# Mutations in a nanobody designed against SpoVG

The target was the putative septation protein SpoVG: MDITDIRIKKVESKNSGSKLLAYVAVTFDNCLVLHNIRVIKGQKGVFIAMPNRRTRVGEYKDIVHPISQDFRKTLQTSIFKEYVRENPADLELELDF

The starting binder was this nanobody, numbered sequentially along its chain: QVQLVESGGGLVQAGGSLRLSCAASGFDVSEFMTRWYRQAPGKEREWVAAILGEDGETYYADSVKGRFTISRDNAKNTVYLQMNSLKPEDTAVYYCNVLLVNEGLYLVSYWGQGTQVTVSA

In silico complex, binder last:
Amino acid sequence: MDITDIRIKKVESKNSGSKLLAYVAVTFDNCLVLHNIRVIKGQKGVFIAMPNRRTRVGEYKDIVHPISQDFRKTLQTSIFKEYVRENPADLELELDF
Amino acid sequence: QVQLVESGGGLVQAGGSLRLSCAASGFDVSEFMTRWYRQAPGKEREWVAAILGEDGETYYADSVKGRFTISRDNAKNTVYLQMNSLKPEDTAVYYCNVLLVNEGLYLVSYWGQGTQVTVSA
Repeated sequence: MDITDIRIKKVESKNSGSKLLAYVAVTFDNCLVLHNIRVIKGQKGVFIAMPNRRTRVGEYKDIVHPISQDFRKTLQTSIFKEYVRENPADLELELDF
Repeated sequence: QVQLVESGGGLVQAGGSLRLSCAASGFDVSEFMTRWYRQAPGKEREWVAAILGEDGETYYADSVKGRFTISRDNAKNTVYLQMNSLKPEDTAVYYCNVLLVNEGLYLVSYWGQGTQVTVSA
């Protein structure tokens, strides 16, 4: 299963205090697109969240996710590479070494 | 262990040139995006240039386009910033930065210690 396109829509709002950086759409094998992948700035760094839905009890459940560790790494690495290619100045993370 | 060590800073007259080096260890500069930032006294740190890992594509801040060139030597695992036509406004501490994916699949950044560049009028 090959990633054949990645489209990133950056979130520009700072007024919400949101840690959401972007929405991502990934196309697989030129035949299937996965929408609403999110790039999120967390306490441990930036991570990828899969599309989800709200359950009756108010919890969030992923509607799609990678089931192999190798594919999970490939998916997340591919999205990160495209994000930084489009936003080379972005992600001014914690500077304490 | 990720480590970035900058060198090549110094004092130079306006119109002069310097080449900064960022020696990297603990990762391959050919796999990850490496960036240069700078910080002048009393100012916020600003992005200067970037080189992408796989493709080697380069990007520059408008203030340095045409004067600065980012490059790398994969065999030496080192990234360079060639600075030409230097101006007093380029006076700053220059920092090397890398964005890596860690074991938890988080994208995080690492910084070098910085090297001082001073451009006299």

All structures and binding effects below were computed rather than measured, and may be mistaken.

(1) L107I altered the binder's CDR3, where Leu107 formed a backbone hydrogen bond with target Val46 and rested against target Phe80. With this variant, binding was expected to decrease sharply relative to the starting design. No reliable complex emerged. Isoleucine is equally hydrophobic but branches nearer the backbone, so the site probably depended on leucine's shape.

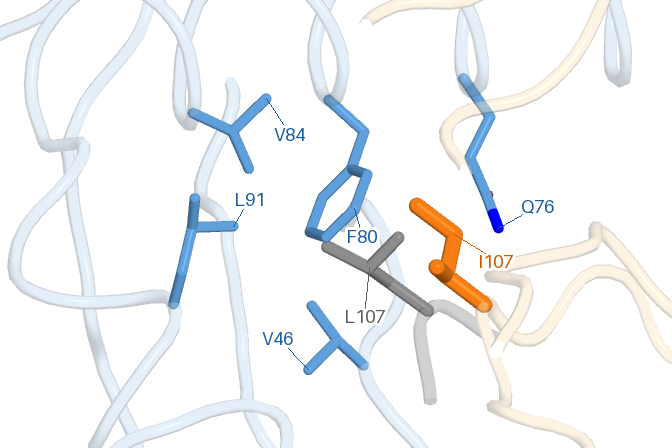
L107I near target Val46, Phe80 and Val84, with the old side chain gray, the new one orange and target residues blue. Each close-up shows one of several predicted models, with close polar atoms joined by dashes; a bond that most other predictions lack is treated as absent in the text.

(2) M33L replaced the binder's CDR1 Met33, which lay against target Val84 and Pro88. Predicted affinity was essentially unchanged, and the mutation was not kept. Leu33 retained only Val84, while binder Phe32 gained contacts with target Phe80, Lys81 and Val84, perhaps offsetting the loss.

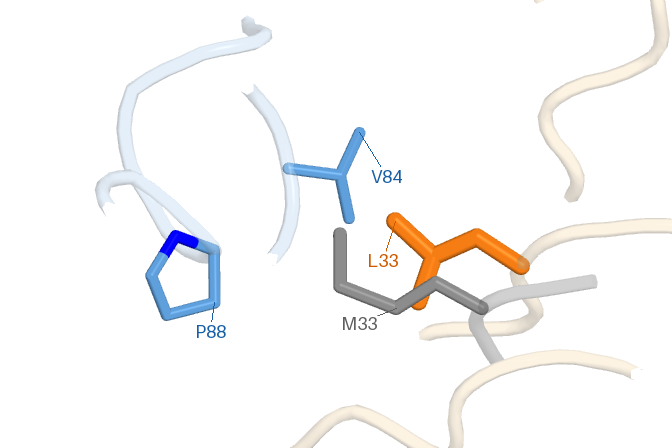
M33L beside target Val84 and Pro88.

(3) M33N put an amide in place of the same methionine, next to target Val84 and Pro88. The variant was predicted to perform far worse than the best design so far. Its placement was uncertain. A short, polar side chain probably could not cover this nonpolar patch as methionine or leucine did.

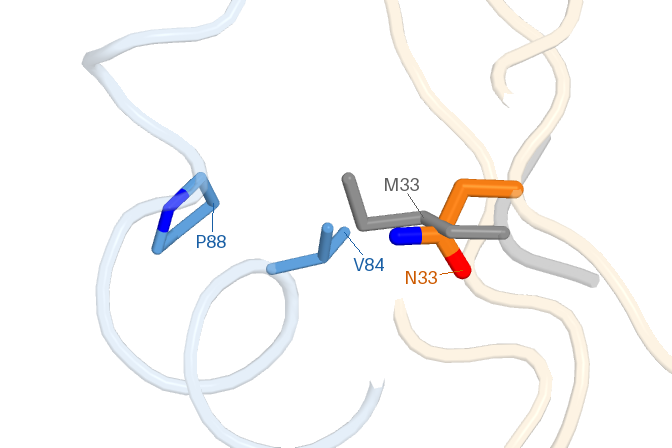
M33N beside target Val84 and Pro88.

(4) V101D changed the binder's CDR3 Val101, which contacted target Phe80. Carrying it, the binder was severely impaired in predicted binding. No dependable binding mode was found, plausibly because a carboxylate is costly to bury against an aromatic ring.

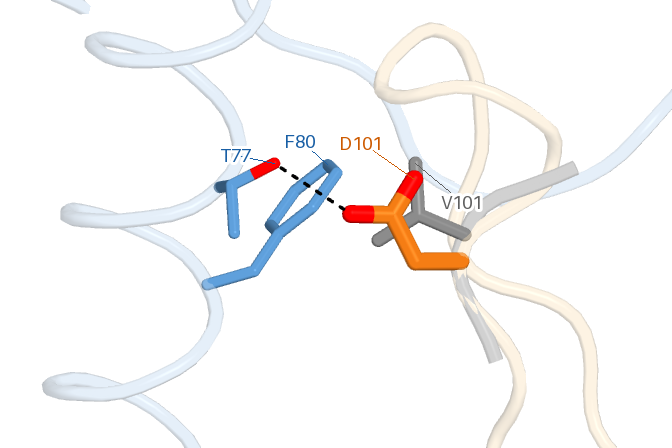
V101D beside target Thr77 and Phe80.

(5) S109W enlarged the binder's CDR3 Ser109, which only grazed target Leu93, Glu94 and Phe97. Binding was expected to fall far below that of the best design so far. The complex could not be modelled with confidence; the indole may have crowded the target's C-terminal segment.

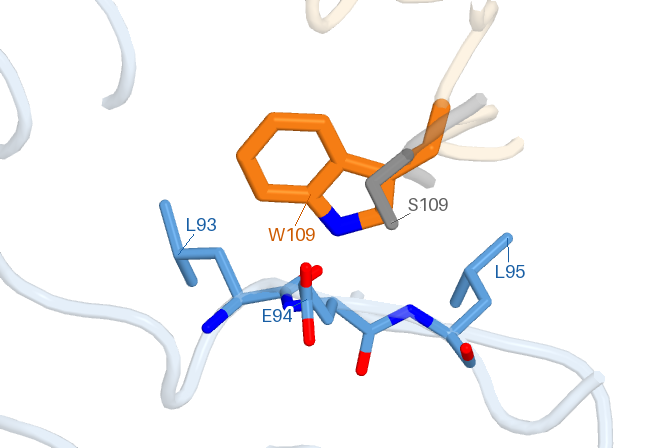
S109W near target Leu93, Glu94 and Leu95.

(6) N102H replaced the binder's CDR3 Asn102, which brushed target Lys44. With histidine there, predicted affinity was lower. His102 made no lasting target contact, and binder Leu105 lost target Arg72. Elsewhere, binder Arg35 and Ser109 gained hydrogen bonds to the backbone of target Leu91 and Leu93, respectively, and binder Trp111 met target Glu92. CDR3 may have shifted unfavorably despite these additions.

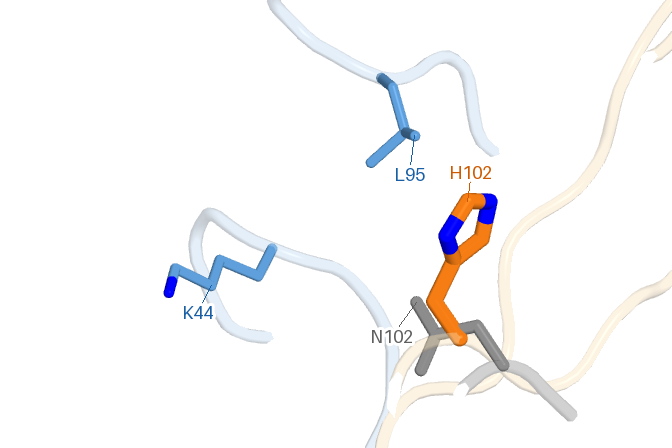
N102H with target Lys44 and Leu95.

(7) L107V shortened binder Leu107, the partner of target Val46 and Phe80. This variant fared much worse in the predictions than the best design so far. It yielded no trustworthy arrangement. Valine shares isoleucine's early branch and has less reach, again suggesting a need for leucine's geometry.

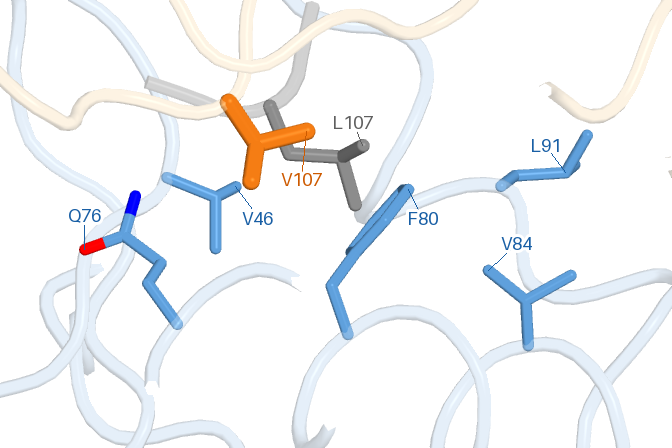
L107V near target Val46, Phe80 and Val84.

(8) L107W placed a large aromatic residue at the same binder position, where leucine met target Val46 and Phe80. Predicted binding was impaired, though less severely than with isoleucine or valine. The placement was again unreliable, so hydrophobic bulk apparently could not substitute for a close fit.

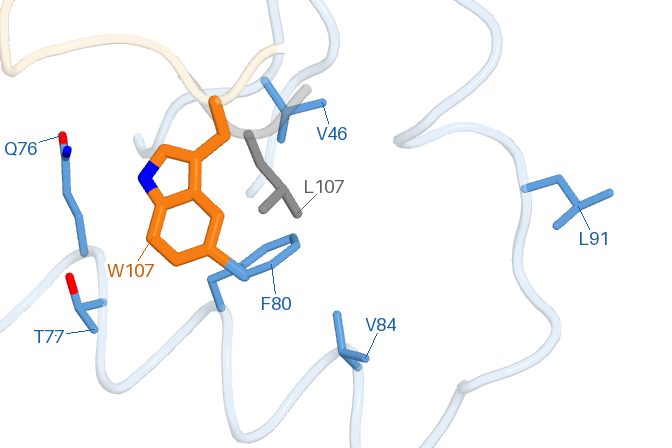
L107W near target Val46, Thr77 and Phe80.

(9) E57L removed the charge of the binder's CDR2 Glu57, which lightly touched target Arg85. Binding was expected to decrease relative to the best design so far. Leu57 had no persistent target contact. Even a loosely associated acid may have supplied useful attraction to the arginine.

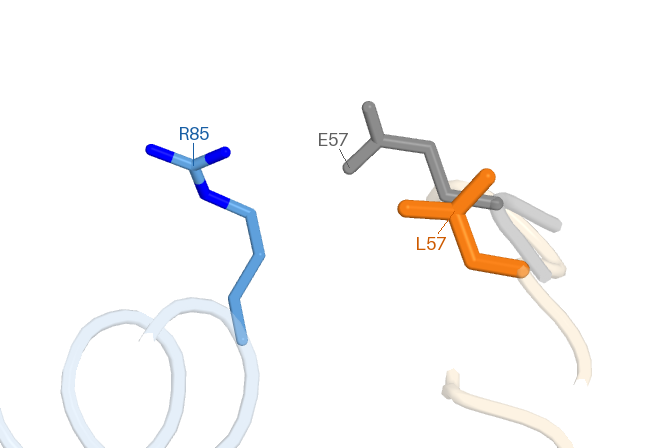
E57L near target Arg85.

(10) Y106D replaced the binder's CDR3 Tyr106, which lay across target Lys44, Gly45 and Phe47. Once aspartate was in the sequence, computed affinity was much lower, and no credible complex was obtained. Although it might attract the lysine, aspartate was probably too short and polar to cover this surface.

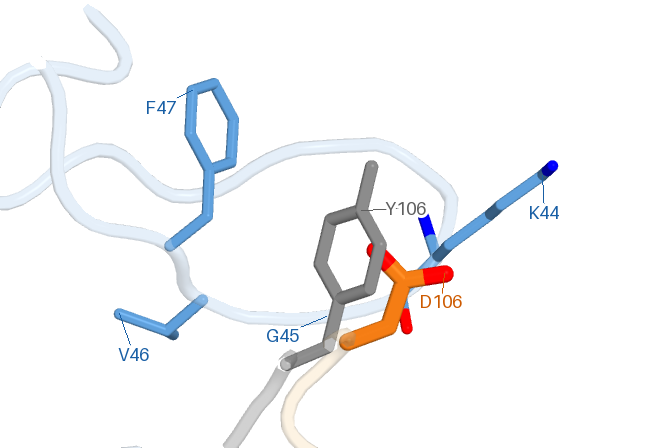
Y106D, laid onto the earlier design's pose, with target Lys44, Gly45, Val46 and Phe47.

(11) S30T added a methyl group to the binder's CDR1 Ser30, which had no stable target contact. The variant was predicted to perform better and became the best design so far. Thr30 also stayed clear of the target, but binder Phe32 settled against target Phe80, Lys81 and Val84, while binder Glu54 lost its salt bridge to Lys81. An indirect effect on CDR1 was plausible, although the same Phe32 contacts had accompanied M33L without a net gain.

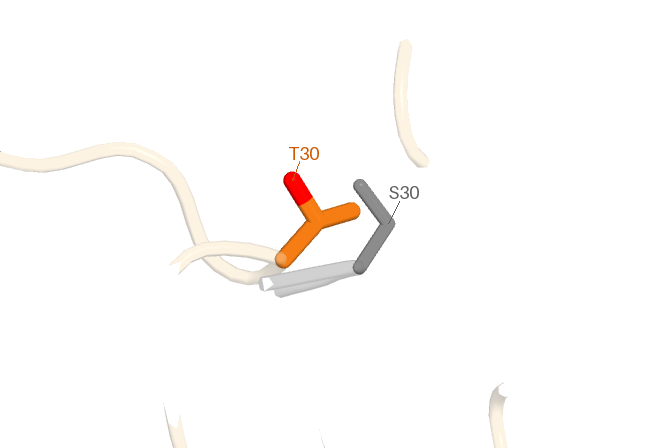
S30T, with no target residue close enough to be drawn.

(12) L99M, made on the S30T background, changed the binder's CDR3 Leu99, then in marginal contact with target Val84, Leu91 and Leu93. Carrying it, the binder was greatly impaired in modelled binding and could not be placed reliably. Such light contacts did not explain so large a loss; flexible methionine may have supported the loop less well.

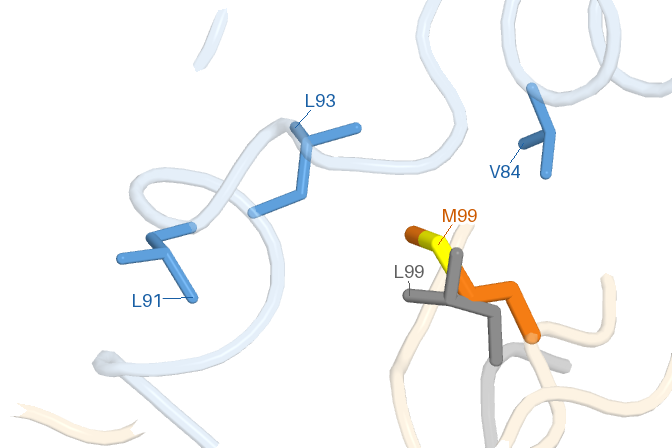
L99M near target Val84, Leu91 and Leu93.

(13) V101I, also added to S30T, lengthened binder Val101 where it met target Phe80. Binding was expected to increase relative to the best design so far, and the mutation was carried forward. Ile101 reached target Thr77 as well as Phe80. Binder Asp55 also formed a salt bridge with target Arg85, and binder Ser109 hydrogen-bonded to the backbone of target Glu92. The extra carbon probably filled space against the helix while preserving the nonpolar character that aspartate had lacked.

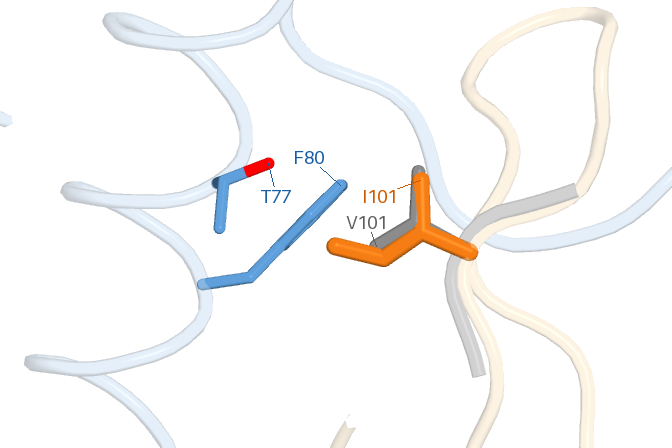
V101I beside target Thr77 and Phe80.

(14) D28L, added to S30T and V101I, replaced the binder's CDR1 Asp28, which made no consistent contact with the target. Predicted affinity was higher, and this variant became the best design so far. Leu28 likewise remained off the interface, so contacts did not account for the gain. A change in loop conformation or overall charge was possible.

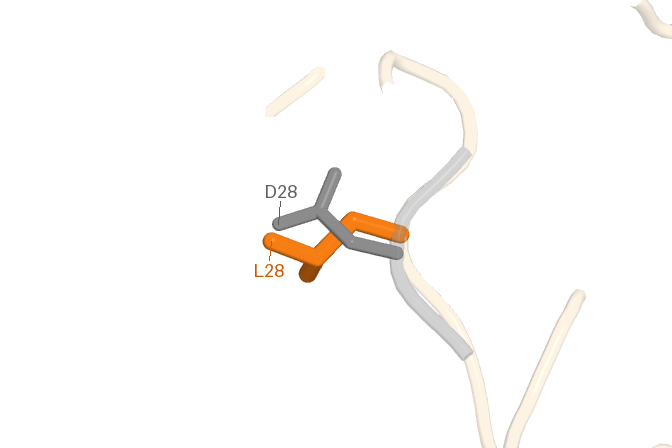
D28L, with no target residue close enough to be drawn.

(15) Y106R introduced a positive charge into this triple mutant where binder Tyr106 covered target Lys44, Gly45 and Phe47. The variant was predicted to perform worse than the best design so far. Arg106 kept all three contacts, and binder Trp111 gained a hydrogen bond to the backbone of target Leu93. Arginine apparently had the reach that aspartate lacked, but offered no aromatic ring and may have been repelled by Lys44.

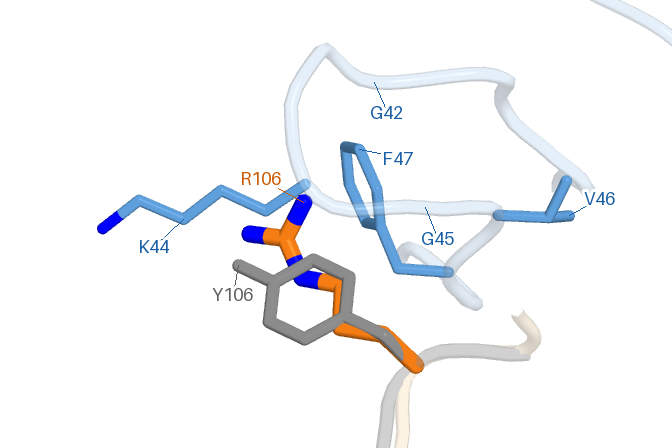
Y106R near target Lys44, Gly45 and Phe47.

(16) V108H, made on the same triple mutant, replaced the binder's CDR3 Val108, which skimmed target Lys44 and Gly45. Carrying it, the binder was strongly impaired in predicted binding. His108 touched those residues and target Leu93 only lightly. Binder Ser109 gained a hydrogen bond to the Leu93 backbone, while binder Leu52 lost target Lys81. These changes did not clearly explain the loss, but valine may have better maintained the extended backbone beside binder Leu107.

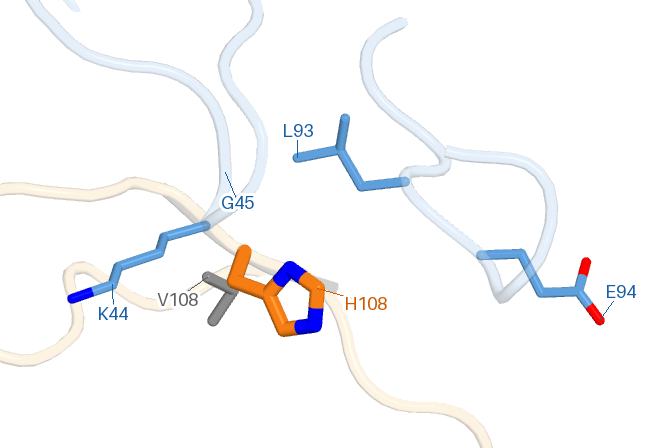
V108H near target Lys44, Gly45, Leu93 and Glu94.

The best design overall combined D28L, S30T and V101I. It had a confidently modelled interface and was predicted to bind far better than the starting design.

Its sequence was: QVQLVESGGGLVQAGGSLRLSCAASGFLVTEFMTRWYRQAPGKEREWVAAILGEDGETYYADSVKGRFTISRDNAKNTVYLQMNSLKPEDTAVYYCNVLLINEGLYLVSYWGQGTQVTVSA

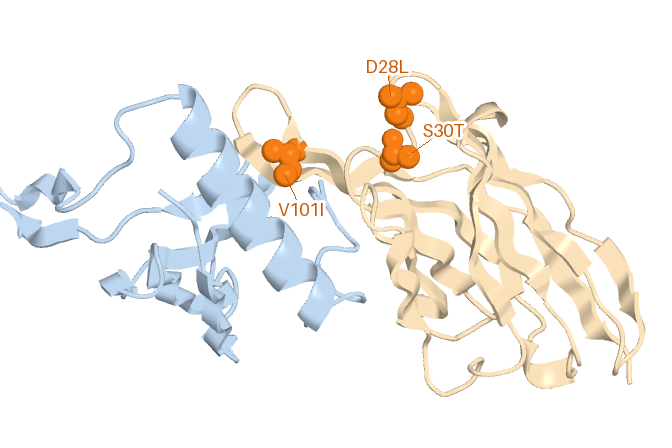
The final complex, with the target pale blue, the binder pale orange and the side chains that differ from the start as orange spheres.

The predictions favored closely fitted hydrophobic side chains against the target helix around Phe80 and Val84: on the binder, leucine at 107, isoleucine at 101 and methionine or leucine at 33, joined by Phe32. Binder Leu107 also paired with the backbone of target Val46, and tyrosine was preferred at binder position 106, over target Lys44, Gly45 and Phe47. An acid was favored at binder position 57, which formed a salt bridge with target Arg85 in the final model.

Among positions left unvaried, binder Leu105 covered target Arg72, Lys73 and Gln76, and binder Leu52 met target Lys81 and Arg85. Binder Arg35, Tyr37, Trp47, Tyr59 and Trp111 held the target loop from Pro88 to Glu92 through packing and hydrogen bonds to its backbone.

Away from the interface, the predictions favored Leu28 and Thr30 in the binder, for uncertain reasons. They disfavored short polar or acidic residues at binder positions 33, 101 and 106, arginine at 106, every tested replacement of Leu107, and larger or more flexible side chains at the lightly contacting CDR3 positions 99, 102, 108 and 109.